# Shaping a nanobody against an antibiotic biosynthesis monooxygenase

Our target is an antibiotic biosynthesis monooxygenase, or possibly one domain of it.

Here is its sequence: MIFIAVRFDVRPEHSDNWLTLVDDFTRATRNEPGNLFYDWSRSVDDPNKYTLLEAFADAEAGAAHVASEHFKAGMDTLAGAIAKTPEIIHVEVPGQGWSAMAELSPRP

And here is our starting nanobody: QVQLQESGGGLVQAGGSLRLSCAASGRTFNIYQMGWFRQAPGTEREFVAAIYVIFKAPYYADSVKGRFTISIDKAKNTVYLQMNSLKPEDTAVYYCAADLGTGGPDEWDYWGQGTQVTVSS

Predicted starting complex, target first:
């Protein structure tokens, strides 16, 4: 899989509405056959910071994602709401999505 | 630090072909995309073609679609621009560029020195 983490600095006027702004992009990406996951998180230390964790099955899946109309529309929407260019880490690793953590289970 | 070295420029007749190469060296592991831009005298630098490195996903300016092909050899950290059906209006200095994804949307972090392509009629 290709695993990607992105850090966003969102303009303060858009931070509380961020998940609404990206909802169409998020839903369309999750419907791609090659998208394994697409997970937003908001920083507990800075309400203007969001992190995206995403993965694609392979390079072809990633190519389809960046070629899509929802990616182009998403980039246009995000450009109006971010305070600076997002930071990205991308890596090709073995596996397909999340695995269960064998060492920990919830107590009843 | 990334260093970019272009090669393959030259003089070619209209309808001909040329292949440009751009070798990246230094801290290349974080390169997000690589691409080609061109500039003719008295004009602004214009985008030609780029490729998302990890996806090997190319994209092109409308003026070169169907004639130019960008590709990458990840093992050599080298990007190629195959230019077919060349026209006199393709005459320019061609610059290789690399983007680490840390600048603005139109900000590319590293640039080569340029290589001259001249297309004669």
């Amino acid at each position: 899989m290709i695993f990607i983490a992105v850090r966003f600095d969102v303009r303060p006027e858009h931070s509380d509405n961020w998940l609404t702004l990206v909802d169409d992009f998020t839903r369309a990406t999750r419907n791609e056959p090659g998208n394994l996951f697409y997970d937003w998180s908001r920083s507990v230390d800075d309400p203007n910071k969001y992190t995206l964790l995403e993965a694609f099955a392979d390079a072809e899946a990633g190519a389809a994602h960046v070629a899509s109309e929802h990616f182009k529309a998403g980039m246009d929407t995000l450009a109006g709401a971010i305070a600076k260019t997002p930071e990205i880490i991308h890596v090709e690793v073995p596996g397909q999505g999340w695995s269960a953590m064998a060492e920990l289970s919830p107590r009843p | 630090q990334v260093q970019l070295q272009e090669s393959g420029g030259g003089l070619v007749q209209a309808g001909g072909s040329l292949r440009l190469s751009c070798a990246a060296s230094g801290r290349t592991f974080n390169i997000y995309q690589m691409g080609w831009f061109r500039q003719a005298p008295g004009t602004e630098r214009e985008f030609v073609a780029a490729i998302y490195v990890i996806f090997k996903a190319p994209y092109y300016a409308d003026s070169v679609k169907g004639r130019f092909t960008i590709s990458i050899d990840k093992a050599k950290n080298t990007v190629y621009l195959q230019m077919n059906s060349l026209k006199p209006e393709d005459t320019a200095v061609y610059y290789c560029a690399a983007d680490l994804g840390t600048g603005g949307p139109d900000e590319w972090d590293y640039w080569g020195q340029g290589t001259q392509v001249t297309v004669s009629s």

We number residues sequentially along each chain, without an antibody scheme. The target site includes strands carrying Ile2, Ile4, Val6, Phe56, Ile88, His90 and Val91, helical residues such as Gly62, Ala63, Val66, Phe71 and Met75, and the loop residues Thr85 and Pro86.

Every structure here, and every verdict on whether binding rises, falls or holds, comes from computation rather than measurement. We compare each candidate with the best design so far and carry its substitutions forward only if it improves. They fall in the nanobody's binding loops, CDR1, CDR2 and CDR3. At the outset, the nanobody cannot be placed reliably on the target.

## 1. Y52A/G101P

We begin with Y52A/G101P, which is computed to be unfavorable. CDR2 loses an aromatic ring, while CDR3 trades flexible glycine for rigid proline. Neither design has a dependable placement, so contacts cannot tell us why.

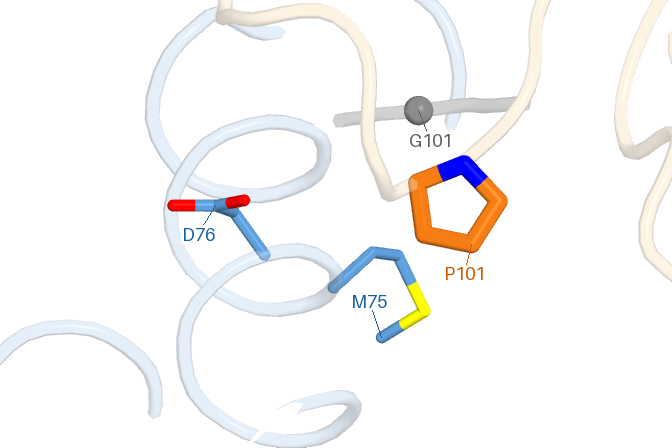
G101P near target Met75 and Asp76, with the old binder laid onto the new pose, the old side chain gray, the new one orange and target residues blue. The close-ups each come from a single predicted structure, whose polar contacts are dashed; the text follows the consensus of the predictions, so the two can differ.

## 2. T102S/G104D

T102S/G104D is also computed to be unfavorable. Within CDR3, it removes a methyl group and adds a negative charge. The binding geometry remains uncertain, and we keep the starting design.

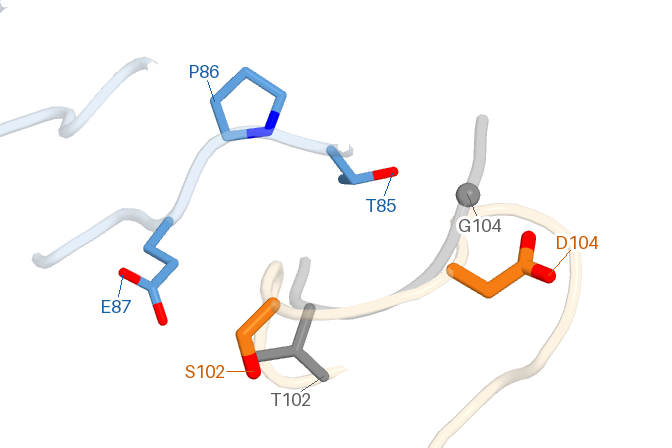
T102S/G104D with target Thr85, Pro86 and Glu87.

## 3. N30L/I31Y

For N30L/I31Y, the computed effect is unfavorable. In CDR1, a polar amide becomes a hydrocarbon and its neighbor becomes a large aromatic. These offer more surface to bury, yet no clear interface emerges.

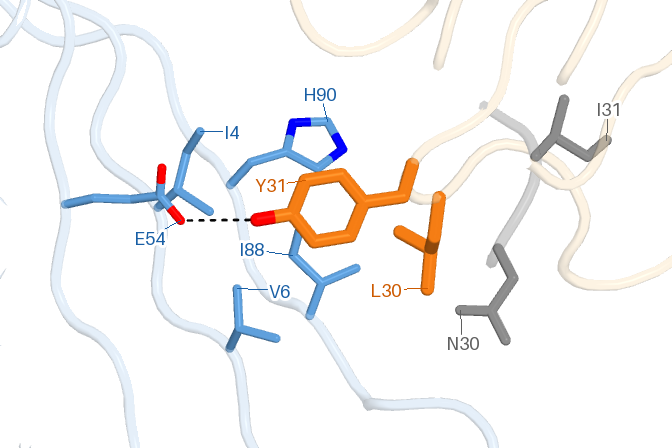
N30L/I31Y with target Ile4, Val6, Glu54, Ile88 and His90, the old binder overlaid on the new pose.

## 4. N30I/Y52V

Now take N30I/Y52V, a pair computed to be unfavorable. It puts branched, nonpolar side chains into CDR1 and CDR2, giving up two groups capable of hydrogen bonding. We cannot tell whether either had a partner.

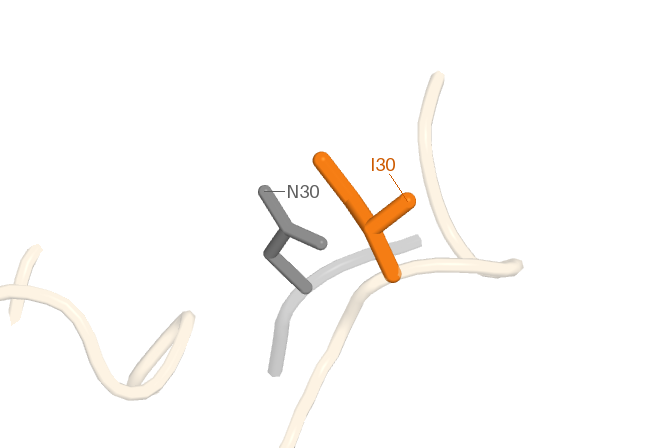
N30I, with no target residue close enough to draw.

## 5. I54P/F55H

The candidate I54P/F55H is computed to be unfavorable. Proline constrains the CDR2 backbone, and histidine is more polar than phenylalanine. Either might matter, but we lack a trustworthy complex to check.

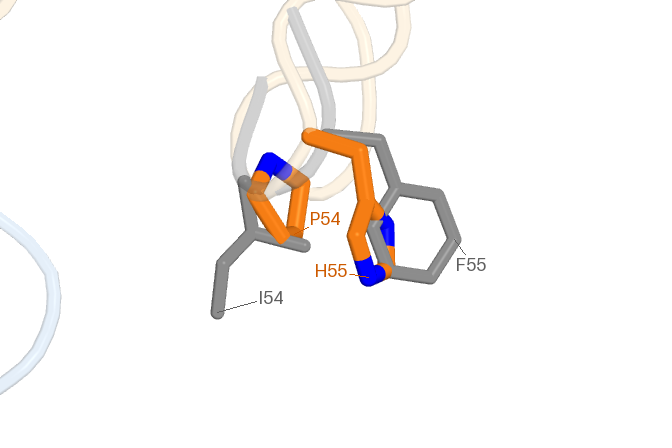
I54P/F55H, with the old binder overlaid on the new pose and no target residue in drawing range.

## 6. F55L/L100M

With F55L/L100M, the change is computed to be unfavorable. Both positions stay hydrophobic, though CDR2 loses a flat ring and CDR3 gains a more flexible side chain. Shape may count, but the placement is too doubtful to say.

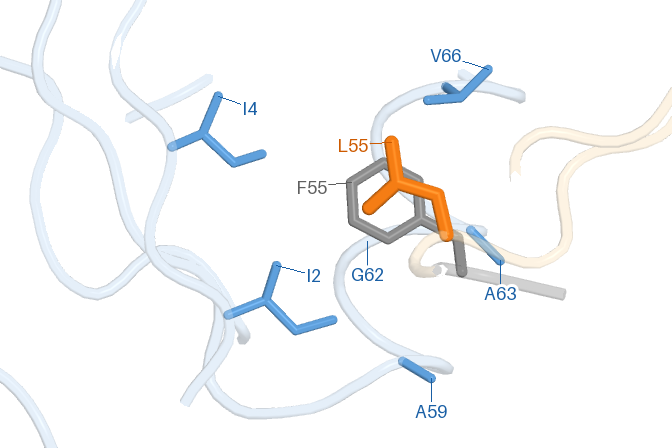
F55L with target Ile2, Ile4, Ala59, Gly62, Ala63 and Val66.

## 7. Y32F/P105L

Next comes Y32F/P105L, computed to be unfavorable. The CDR1 ring loses its hydroxyl, and CDR3 loses a proline that may help hold its shape. No reliable contacts separate those effects.

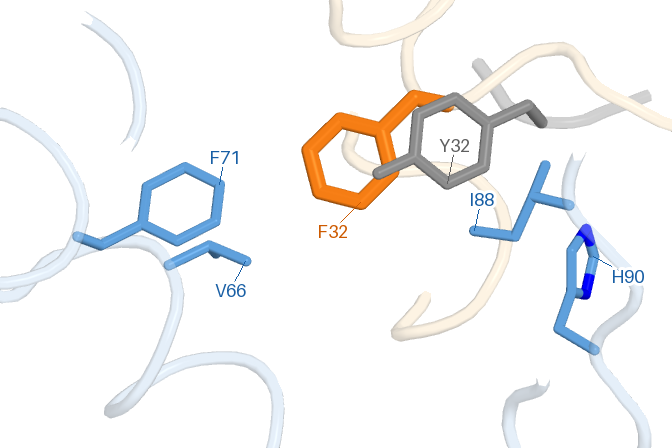
Y32F with target Val66, Phe71, Ile88 and His90.

## 8. F55A/L100H

F55A/L100H is computed to be unfavorable as well. It cuts a CDR2 ring back to a methyl group and makes CDR3 more polar. Lost hydrophobic surface is a possible cause, inferred from chemistry alone.

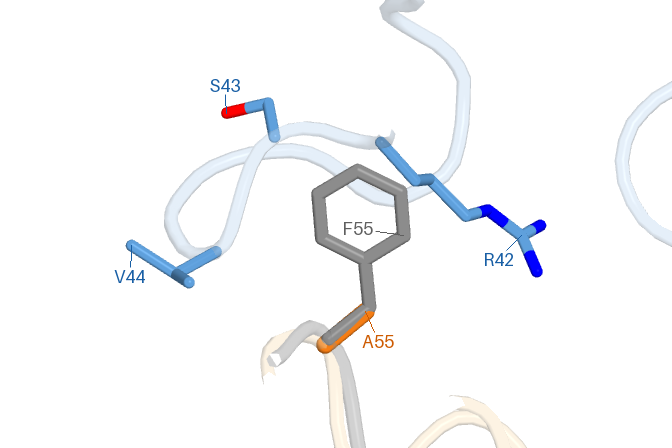
F55A with target Arg42, Ser43 and Val44, the old binder overlaid on the new pose.

## 9. Q33N/Y52R

What about Q33N/Y52R? It is computed to be unfavorable. A CDR1 amide shortens by one carbon, and a CDR2 aromatic gives way to a long, positively charged side chain. How either meets the target is unresolved.

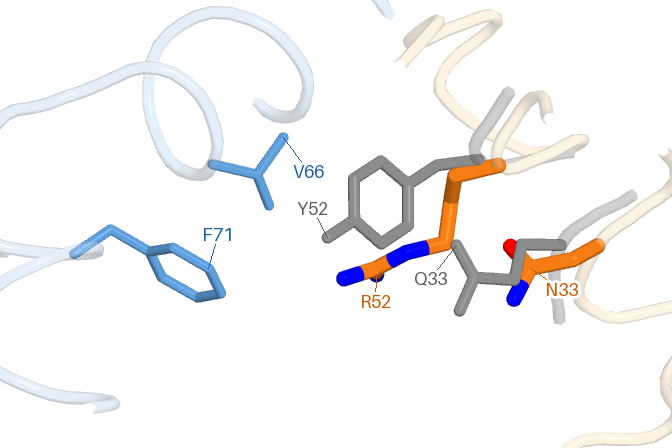
Q33N/Y52R with target Val66 and Phe71.

## 10. N30A/Y32F

The combination N30A/Y32F is computed to be unfavorable. It strips two polar groups from CDR1 without settling the nanobody's position. Y32F has now appeared in two losing candidates, but never alone, so we cannot assign it the blame.

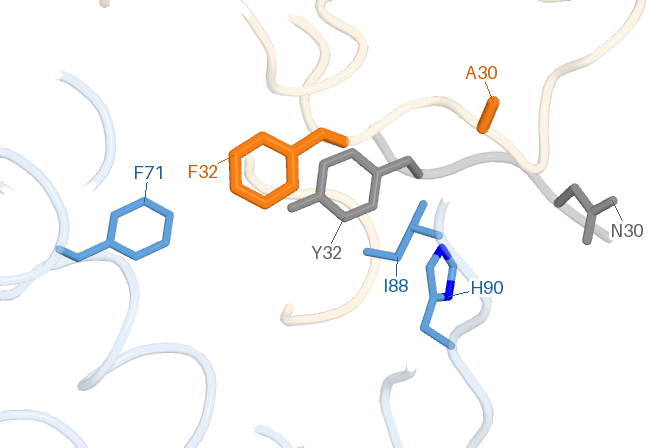
N30A/Y32F with target Phe71, Ile88 and His90.

## 11. I54F/F55Y

For I54F/F55Y, computation again gives an unfavorable result. CDR2 now carries adjacent aromatic rings, each larger than the side chain it replaces. Crowding is conceivable, though no dependable structure shows it.

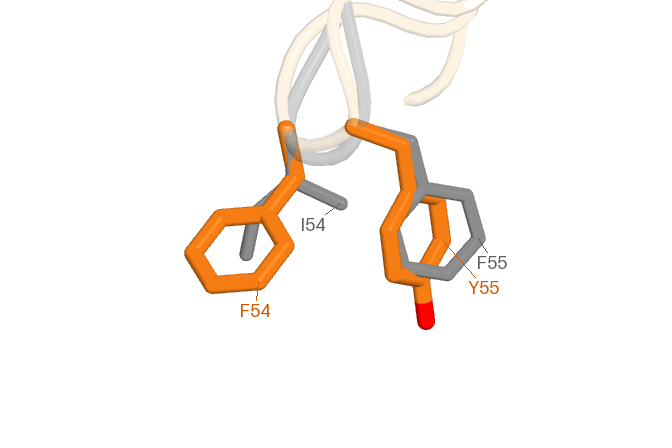
I54F/F55Y, with the old binder overlaid on the new pose and no target residue near enough to show.

## 12. I31L/I54T

I31L/I54T is computed to be unfavorable. One substitution moves a branch point in CDR1, while the other puts a smaller, polar residue in CDR2. The contacts remain too uncertain to explain the loss.

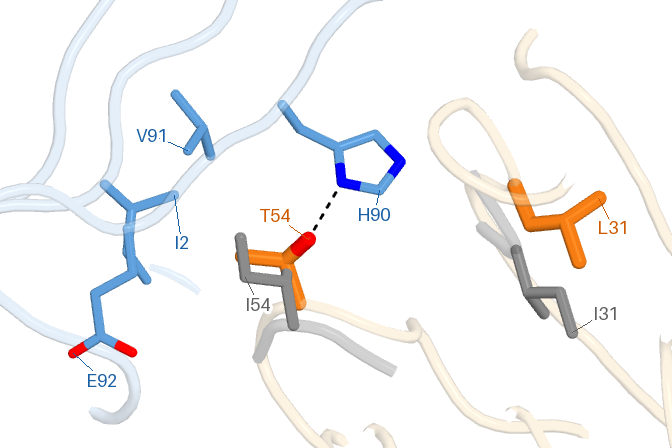
I31L/I54T with target Ile2, His90, Val91 and Glu92.

## 13. N30S/Y52R

We turn to N30S/Y52R, which is computed to be unfavorable. Arginine returns to CDR2, this time with a small polar residue in CDR1. Every candidate replacing binder Tyr52 has lost ground, hinting that the ring is useful, although each has a second substitution and an unsettled orientation.

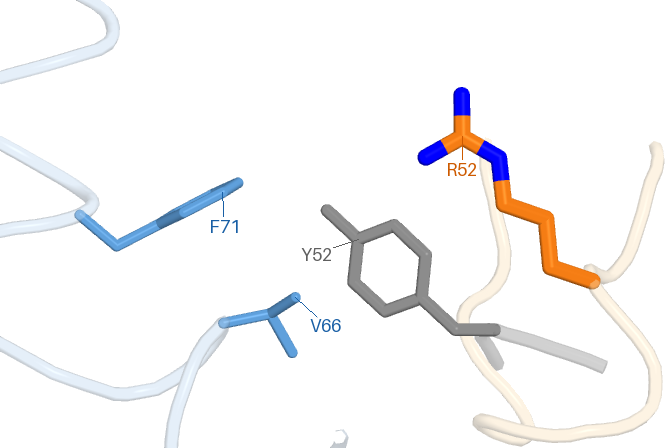
Y52R with target Val66 and Phe71.

## 14. F55V/L100Y

The pair F55V/L100Y is computed to be unfavorable. It removes a ring from CDR2 and adds one to CDR3, with no credible interface to interpret. The starting nanobody remains the best design so far.

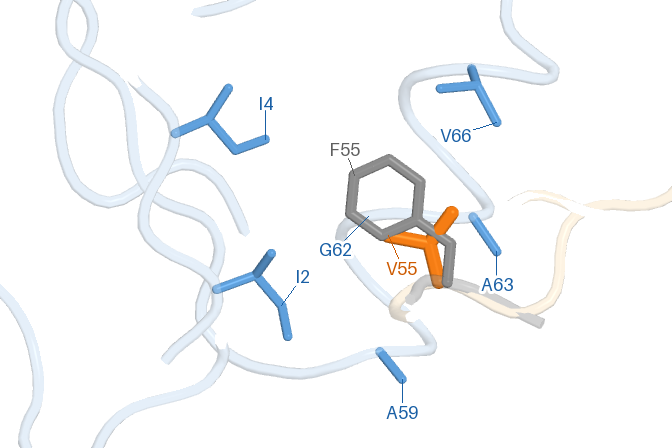
F55V with target Ile2, Ile4, Ala59, Gly62, Ala63 and Val66.

## 15. Y32W/G104D

Now take Y32W/G104D, which is computed to be strongly favorable. Where binder Tyr32 had no assignable partners, Trp32 in CDR1 rests against target Ile4, Ile88 and His90. Its broad indole ring plausibly suits this strand surface, covering two branched hydrocarbons and a histidine ring at once.

In CDR3, Asp104 makes no persistent contact with the target, and the earlier candidate containing it lost ground. That points toward tryptophan, but neither substitution is tested alone, and aspartate could influence the loop's shape. We carry both forward.

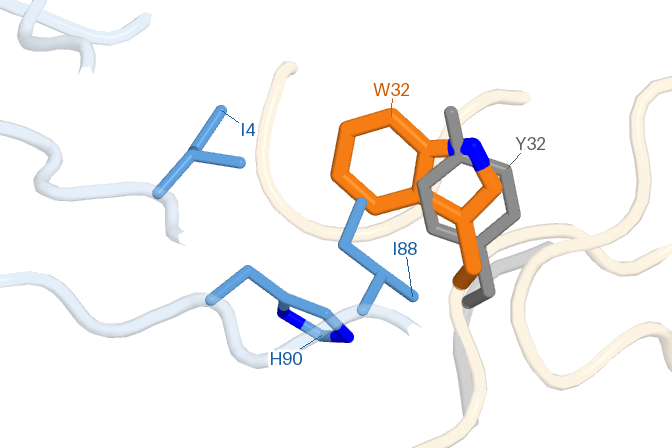
Y32W with target Ile4, Ile88 and His90.

## 16. G101S/T102M

G101S/T102M is computed to be favorable. In CDR3, Gly101 only grazes target Pro86 and Ile88, and serine stays similarly peripheral while also brushing Thr85. Binder Thr102 has no lasting target partner, whereas Met102 nestles against Val6, Met75 and Ile88. We can infer that its long, flexible, nonpolar side chain reaches a patch that threonine cannot.

Elsewhere, binder Phe55 gains contact with target Phe56, and binder Glu107 forms a hydrogen bond to target Thr85. The benefit may therefore be spread across the interface, and we cannot divide it between the substitutions. Both stay.

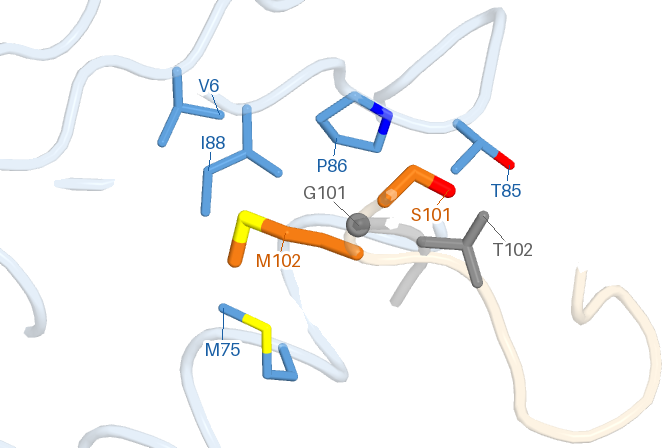
G101S/T102M with target Val6, Met75, Thr85, Pro86 and Ile88.

## What this target wants from a binder

Our best design overall carries Y32W/G101S/T102M/G104D. It is computed to be far more favorable than the start, with moderate confidence in its predicted interface.

Here is its sequence: QVQLQESGGGLVQAGGSLRLSCAASGRTFNIWQMGWFRQAPGTEREFVAAIYVIFKAPYYADSVKGRFTISIDKAKNTVYLQMNSLKPEDTAVYYCAADLSMGDPDEWDYWGQGTQVTVSS

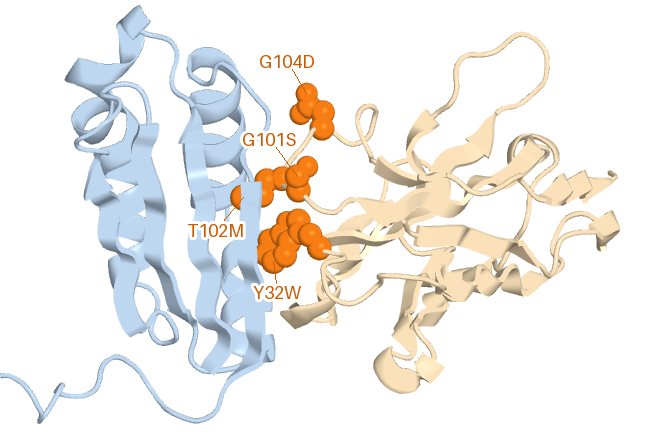
The whole final complex, with the target pale blue, the binder pale orange and side chains that differ from the start as orange spheres.

The predictions favor hydrophobic coverage of both strands and helices. On the binder, that means a broad aromatic at position 32 against target Ile4, Ile88 and His90, and a long nonpolar side chain at 102 reaching target Val6, Met75 and Ile88.

They also favor keeping the binder's CDR2. Its aromatic Tyr52 meets target Val66 and Phe71, and its branched Ile54 meets Ile2, His90 and Val91. Its Phe55 ring bridges target Ile2, Ile4 and Phe56 to the helical Gly62 and Val66, while its small Ala57 sits against Ala63. Hydrogen bonds complete the interface, from the backbone of binder Asn30 to target His90 and from binder Glu107 to target Thr85.

What should we avoid? The predictions discourage shrinking or charging binder position 52, and changing the size or polarity of 54 and 55. Those cautions are tentative, since they come from paired substitutions in designs of uncertain placement. Added hydrophobicity alone is not enough either: the predictions favor it where the side chain can reach and fit the target's nonpolar surface.